# Fitting a nanobody to an acidic and aromatic surface

How does a binder grip a surface that mixes acidic side chains, which are costly to strip of water, with aromatic and aliphatic patches that favor burial? That is the problem posed by this site, mostly strands and their adjoining loops, on a DUF2442 domain-containing protein from Alteromonadales. The structures and all effects on binding described here are a prediction model's presumably reasonable guesses, not measurements.

Target: MNKLSISEAANKHVTIDFNDYDNPKWSEAEKILEVELSFDRIGNQVAGIDEGIFPSFIKDDIKIDAGWDNWSGCYLLSTSKQGDELLKQLAVRLSK

Starting nanobody: QVQLQESGGGLVQAGGSLRLSCAASGRISDSYSVGWFRQAPGKEREFVAAVRWSGDTKYNADSVKGRFTISRDNAKNTVSLQMNSLKPEDTAVYYCAAARGDTLSRRFIQYWGQGTQVTVSS

Predicted starting complex, target first:
């Protein structure tokens, strides 16, 4: 099963773990944010051996950070209350 | 609240060994995982090793597998990193980090130490 985990990060905001970096729901999430919801990407990609940072998604005053690591697979991290609600709705949609 | 203090850094020749320690002051919840990151000049901070507070499960970055060993001393509330077969590319500032849960993903790190310098000469 391609499972998602949703929880609270250290910044007190919502985060979604895709659990494997090759989870196909990751590409679906990227398309929803960029294409359907018209988020832009900002920042540089940084790739390491055990973790990496993807460009963030940004629209208006909502910024969603993105990356991956060996514990989480790919992940999305909210930085605002509006982002929290967005990620909760996204997680529901991705879980069908 | 919680302060993490690293010790044991220094200068060592390639092929040598060092042992880093991370002492926690203040109360750390039973649910924390503790581990090590490092940052070489001009590079991003990177994961090195971690141990879960429960079950003694340990994780090592691929770049240090077989050379570094993380261990926990529950009586002293410390976590140690034994670094063997050191290479010049291991030169970095080493940081202790603590996160709630069974993860050291950056998103969950609540506490960072001040860092200790490790320098490996050729």
């Amino acid at each position: 099963m391609n499972k998602l985990s949703i929880s609270e990060a250290a910044n007190k905001h919502v985060t979604i773990d895709f659990n494997d970096y090759d989870n196909p729901k990751w590409s679906e999430a990227e398309k929803i944010l960029e294409v359907e919801l018209s988020f832009d990407r900002i920042g540089n990609q940084v790739a390491g051996i055990d973790e990496g940072i993807f460009p963030s998604f940004i629209k208006d005053d909502i910024k969603i950070d993105a990356g991956w690591d060996n514990w989480s697979g790919c992940y999305l991290l909210s930085t605002s209350k509006q982002g929290d609600e967005l990620l909760k709705q996204l997680a529901v949609r991705l879980s069908k | 609240q919680v302060q993490l203090q690293e010790s044991g850094g220094g200068l060592v020749q390639a092929g040598g060994s060092l042992r880093l320690s991370c002492a926690a002051s203040g109360r750390i919840s039973d649910s924390y995982s503790v581990g090590w990151f490092r940052q070489a000049p001009g590079k991003e901070r990177e994961f090195v090793a971690a141990v879960r507070w429960s079950g003694d499960t340990k994780y090592n970055a691929d770049s240090v597998k077989g050379r570094f060993t993380i261990s926990r001393d529950n009586a002293k509330n410390t976590v140690s990193l034994q670094m063997n077969s050191l290479k010049p590319e291991d030169t970095a500032v080493y940081y202790c980090a603590a996160a709630r849960g069974d993860t050291l993903s950056r998103r969950f790190i609540q506490y960072w130490g001040q860092g200790t310098q490790v320098t490996v000469s050729s």

Numbering is sequential along each chain, not an antibody scheme. Substitutions are always in the binder, and each trial is compared with the parent sequence, the best design so far.

## Trial 1

Ser105→Tyr and Phe108→Leu, both in CDR3, are predicted to destabilize the complex greatly. In the parent, Ser105 hydrogen-bonds to target Asp69, while Phe108 rests against target Ala9 and Thr15. The variant cannot be placed reliably, so its contacts are unknown. Tyrosine may be too long for the serine's position, and leucine lacks a flat ring face.

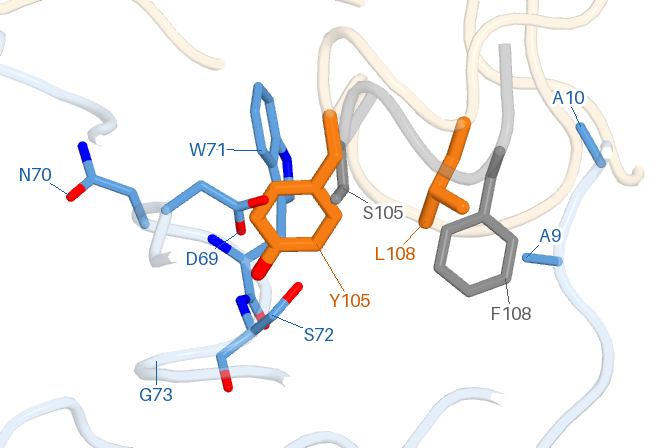
Ser105→Tyr and Phe108→Leu overlaid on the parent pose near target Ala9 and Asp69, with old side chains gray, new ones orange and target residues blue. In every panel, a dashed line is a polar contact in that particular model; the text counts only contacts that most of the models share.

## Trial 2

With Gly101→Ser and Phe108→Ser in CDR3, the modelled interaction gets much weaker, and no dependable pose emerges. Gly101 has no steady target contact to lose, though it may allow a particular bend. Serine at 108 is probably too small and polar to replace the ring against target Ala9 and Thr15.

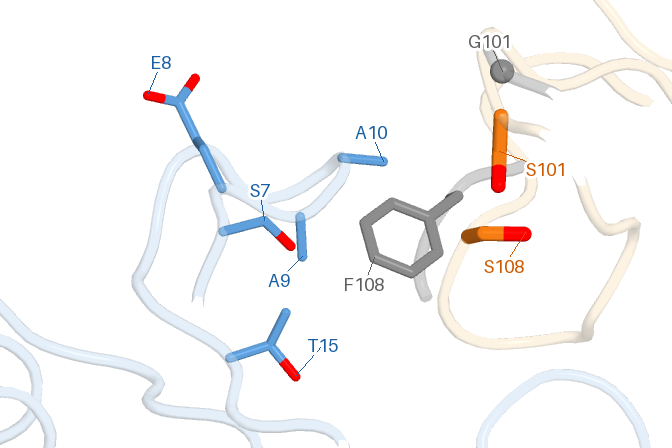
Gly101→Ser and Phe108→Ser overlaid on the parent pose near target Ala9 and Thr15.

## Trial 3

Phe108→Arg and Ile109→Trp in CDR3 bring a large predicted destabilization, leaving the binder's placement uncertain. Arginine would bring charge to a nonpolar contact, and tryptophan adds bulk where Ile109 only grazes target Ala10. Either could be responsible.

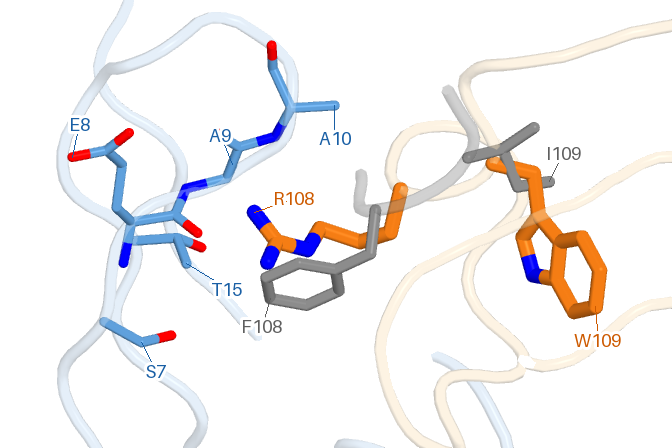
Phe108→Arg and Ile109→Trp overlaid on the parent pose near target Ala9, Ala10 and Thr15.

## Trial 4

After Leu104→Pro and Ser105→Thr in CDR3, the modelled interaction is far weaker, with no trustworthy pose. The parent's Leu104 lies against target Trp71, and proline would shorten that reach and constrain the backbone. Threonine keeps a hydroxyl for target Asp69, but its branching may misalign it.

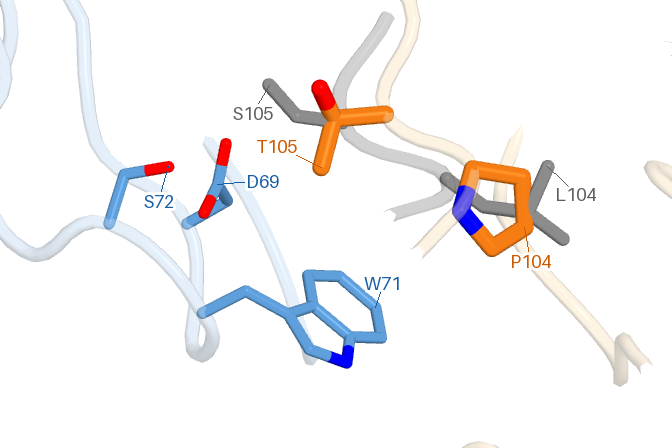
Leu104→Pro and Ser105→Thr near target Asp69, Trp71 and Ser72.

## Trial 5

Leu104→Phe with Arg107→Tyr is predicted to destabilize the complex severely, and the pose becomes unreliable. In the parent, CDR3's Arg107 forms a salt bridge with target Asp17, hydrogen-bonds to Thr15 and Ser72, lies against Tyr75 and Leu77, and pairs its backbone with that of Ala10. Tyrosine cannot supply this combination of charge, reach and hydrogen-bond donors, making it the likelier cause.

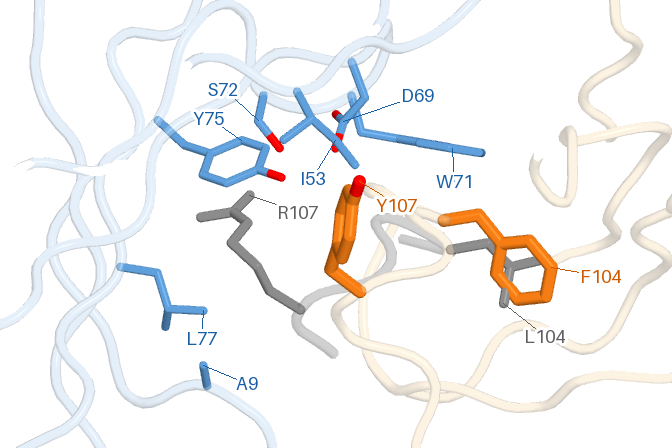
Leu104→Phe and Arg107→Tyr overlaid on the parent pose near target Trp71, Tyr75 and Leu77.

## Trial 6

The modelled interaction weakens sharply with Leu104→Gln and Phe108→Tyr, and the binder finds no convincing position. Both substitutions add polar groups to nonpolar contacts, with target Trp71 and Ala9 respectively. Burying such groups without good partners may be costly.

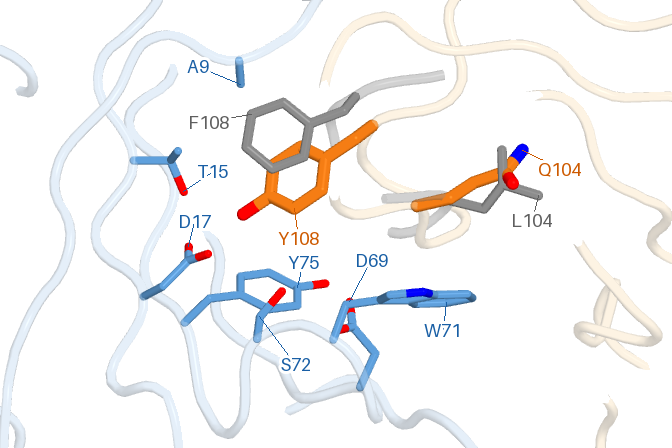
Leu104→Gln and Phe108→Tyr overlaid on the parent pose near target Ala9, Thr15 and Trp71.

## Trial 7

Leu104→Phe and Ile109→Phe are predicted to stabilize the complex, and the variant becomes the parent. Phe104 takes over the contact with target Trp71, plausibly offering a broader surface, while Phe109 still only brushes target Ala10.

Elsewhere, the binder's CDR2 residue Tyr59 now meets Trp71 and hydrogen-bonds to target Asp50 and Asn70. Binder Glu44 loses contact with target Val46, and binder Thr103 eases away from Trp71. Neither substitution can take sole credit, but phenylalanine's acceptance at 104 strengthens the suspicion about Arg107→Tyr in trial 5.

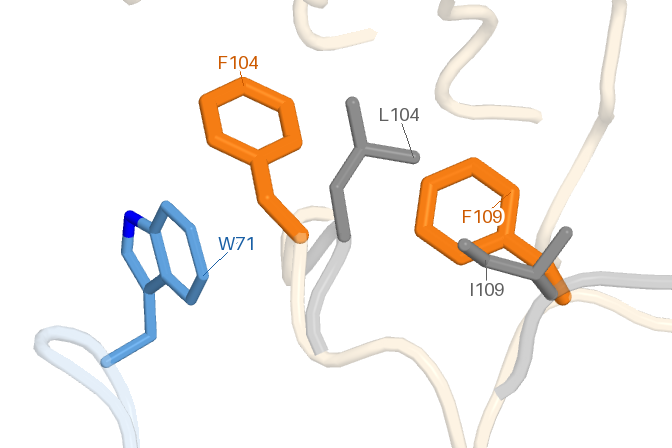
Leu104→Phe and Ile109→Phe with target Trp71.

## Trial 8

Phe104→Val and Arg106→Pro in CDR3 make the modelled interaction much weaker and the pose uncertain. Valine offers target Trp71 less surface. Proline cannot keep Arg106's salt bridge to target Glu51, and may also distort the loop just before Arg107.

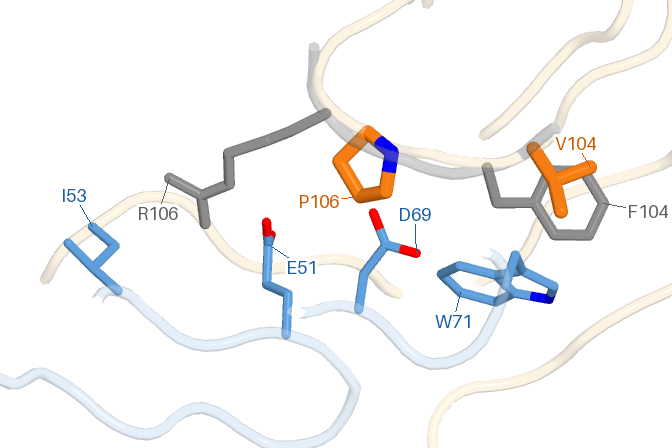
Phe104→Val and Arg106→Pro near target Glu51 and Trp71.

## Trial 9

With Arg52→Ser in CDR2 and Thr103→Ser in CDR3, the modelled interaction gets stronger, and both are carried forward. Position 52 has no steady target contact before or after. Ser103 skims target Trp71, as threonine does, and now Ser72 as well, while binder Glu44 loses a contact with target Ile53. These contacts do not explain the gain.

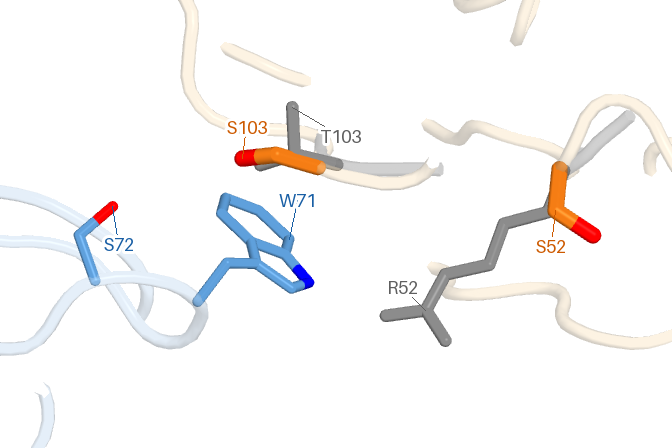
Arg52→Ser and Thr103→Ser with target Trp71 and Ser72.

## Trial 10

Phe104→Ile and Arg107→Gln are predicted to destabilize the complex heavily, with no reliable placement. Glutamine can hydrogen-bond, but it is shorter than arginine and cannot form the salt bridge to target Asp17. Isoleucine, meanwhile, removes the ring facing target Trp71.

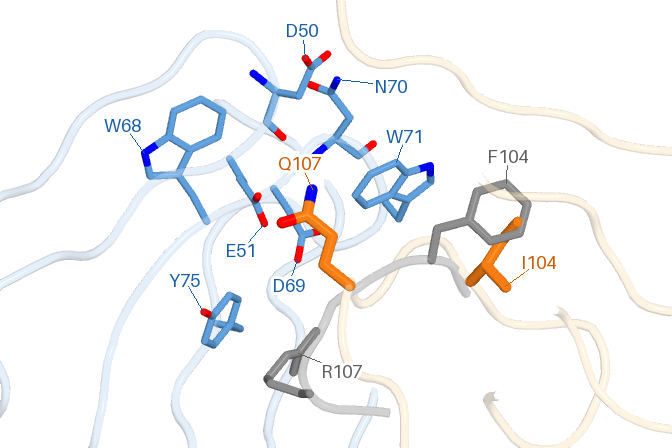
Phe104→Ile and Arg107→Gln overlaid on the parent pose near target Trp71 and Tyr75.

## Trial 11

A far weaker modelled interaction follows Ser105→Lys and Phe108→Gln, and the pose is unresolved. Lysine complements target Asp69 in charge, but may overshoot a partner that serine already reaches. Glutamine gives up the aromatic surface against target Ala9 and Thr15.

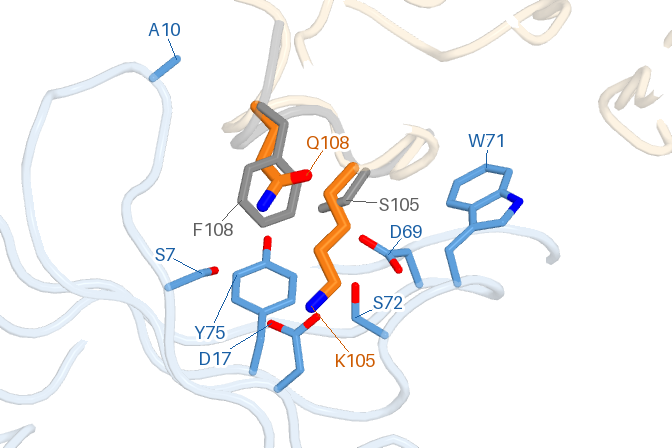
Ser105→Lys and Phe108→Gln overlaid on the parent pose near target Ala10 and Asp69.

## Trial 12

Tyr59→Phe and Arg106→Lys are predicted to stabilize the complex, and both enter the parent sequence. Phe59 stays against target Trp71 but loses the hydrogen bonds to Asp50 and Asn70. Lys106 has no steady contact, so the salt bridge to target Glu51 also goes.

The contacts alone do not account for this result. One possibility is that those polar interactions barely repay the cost of displacing water.

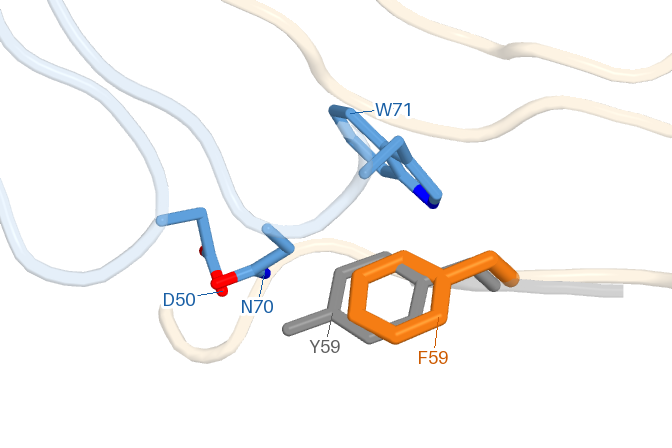
Tyr59→Phe near target Asp50, Asn70 and Trp71.

## Trial 13

With Phe59→Ile and Phe108→Tyr, the modelled interaction gets much weaker. Ile59 only grazes target Trp71, and the binder's framework Asp62 comes close to the like-charged target Asp50. Tyr108 keeps the contacts with target Ala9 and Thr15 and adds a hydrogen bond to Ser7, which apparently does not compensate.

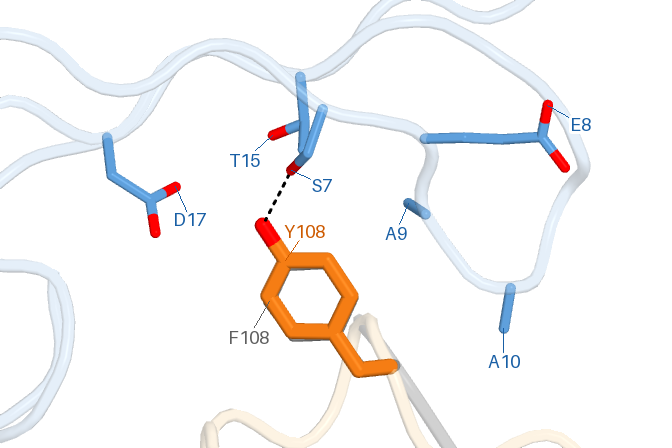
Phe108→Tyr near target Ser7, Ala9 and Thr15.

## Trial 14

Phe59→Tyr and Phe108→Tyr are predicted to destabilize the complex. Both rings keep their contacts, while Tyr59 regains hydrogen bonds to target Asp50 and Asn70, and Tyr108 bonds to target Ser7 and Asp17. As in trial 12, more hydrogen bonds need not mean a better prediction.

The loss is milder than in trial 13, which differs only at position 59, suggesting that an aromatic ring suits that position better than isoleucine.

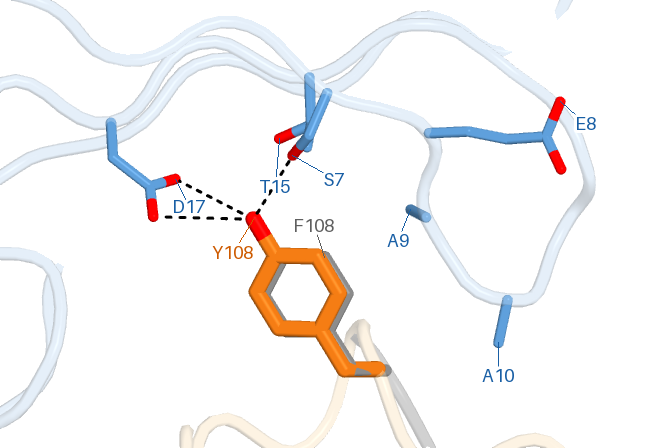
Phe108→Tyr near target Ser7, Ala9, Thr15 and Asp17.

## Trial 15

Phe104→Ala and Phe108→Tyr give a large predicted destabilization and no credible pose. Alanine removes most of the surface that position 104 presents to target Trp71. Since Tyr108 permits a defined pose in trials 13 and 14, that truncation probably contributes.

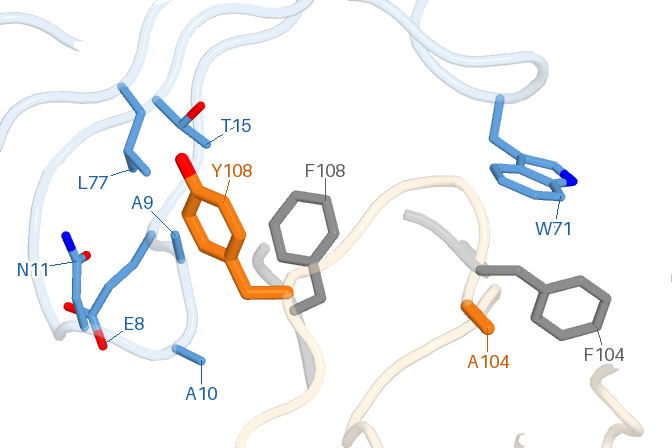
Phe104→Ala and Phe108→Tyr overlaid on the parent pose near target Ala9, Thr15 and Trp71.

## Trial 16

The modelled interaction is far weaker with Phe104→Tyr and Ser105→Ala. Tyr104 still lies against target Trp71, but Ala105 cannot hydrogen-bond to Asp69 and makes only glancing contacts there. Binder Arg107 gains a salt bridge to Asp69, while binder Asp62 approaches target Asp50 with like charge. The lost serine bond is a plausible cause, though the added tyrosine hydroxyl may also matter.

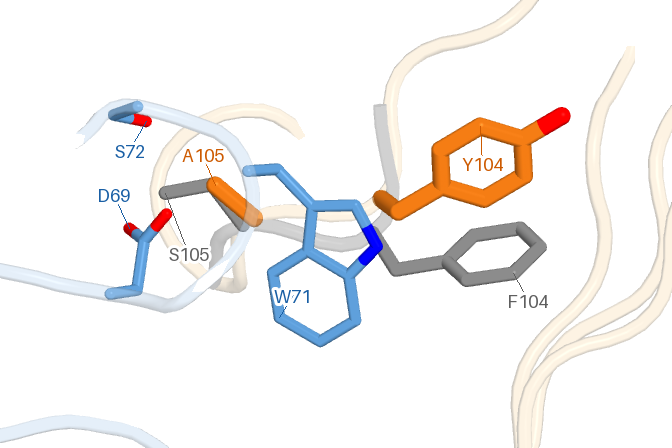
Phe104→Tyr and Ser105→Ala near target Asp69, Trp71 and Ser72.

## Trial 17

Phe59→Tyr with Gln110→Tyr is predicted to destabilize the complex greatly, leaving no secure pose. In the parent, CDR3's Gln110 lightly touches target Ala10 and Lys12. Earlier designs dock with Tyr59, so suspicion falls on the bulky ring at 110, although glutamine's faint contacts offer little explanation.

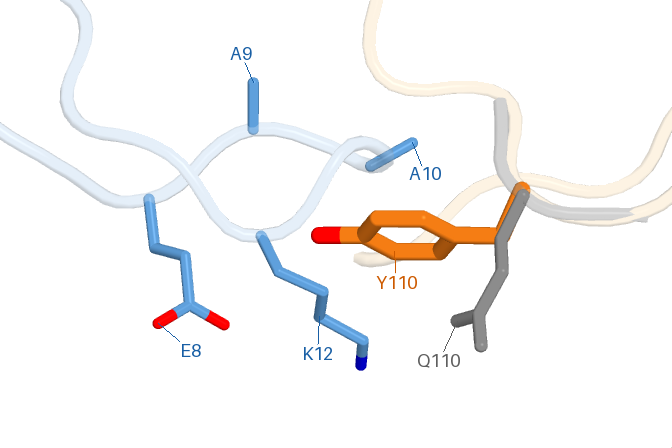
Gln110→Tyr overlaid on the parent pose near target Ala10 and Lys12.

## The resulting design

The best design comes from trial 12 and carries Arg52→Ser, Tyr59→Phe, Thr103→Ser, Leu104→Phe, Arg106→Lys and Ile109→Phe. Its modelled interaction is much stronger than the starting nanobody's, and its interface is predicted with confidence.

Final sequence: QVQLQESGGGLVQAGGSLRLSCAASGRISDSYSVGWFRQAPGKEREFVAAVSWSGDTKFNADSVKGRFTISRDNAKNTVSLQMNSLKPEDTAVYYCAAARGDSFSKRFFQYWGQGTQVTVSS

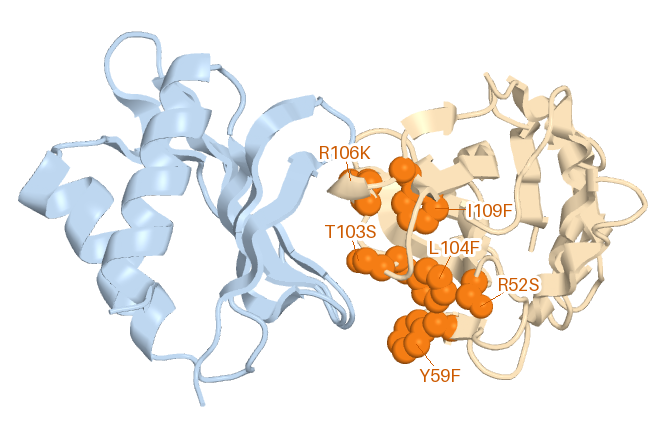
The whole final complex, with the target pale blue, the binder pale orange and the side chains that differ from the start as orange spheres.

## What this target wants from a binder

The predictions favor aromatic rings around target Trp71, supplied by binder Phe47, Phe59 and Phe104, and another, Phe108, against target Ala9 and Thr15. They favor arginine at 107, reaching target Asp17, Thr15 and Ser72 while lying along Tyr75 and Leu77, and a small hydroxyl, Ser105, for target Asp69. The framework contributes too: binder Glu44 contacts target Ile53, Asp62 contacts Ile49, and backbone hydrogen bonds link Phe47 to target Glu51 and Asp62 to target Asp50.

The predictions disfavor variants that replace Ser105, Arg107 or Phe108, shrink position 104, or put tyrosine at 110. Proline in CDR3 and like-charge crowding near target Asp50 also accompany weaker predictions. Because every substitution comes paired, these preferences are inferences, but they favor preserving plain aromatic contacts and the polar anchors at 105 and 107 over adding hydrogen bonds.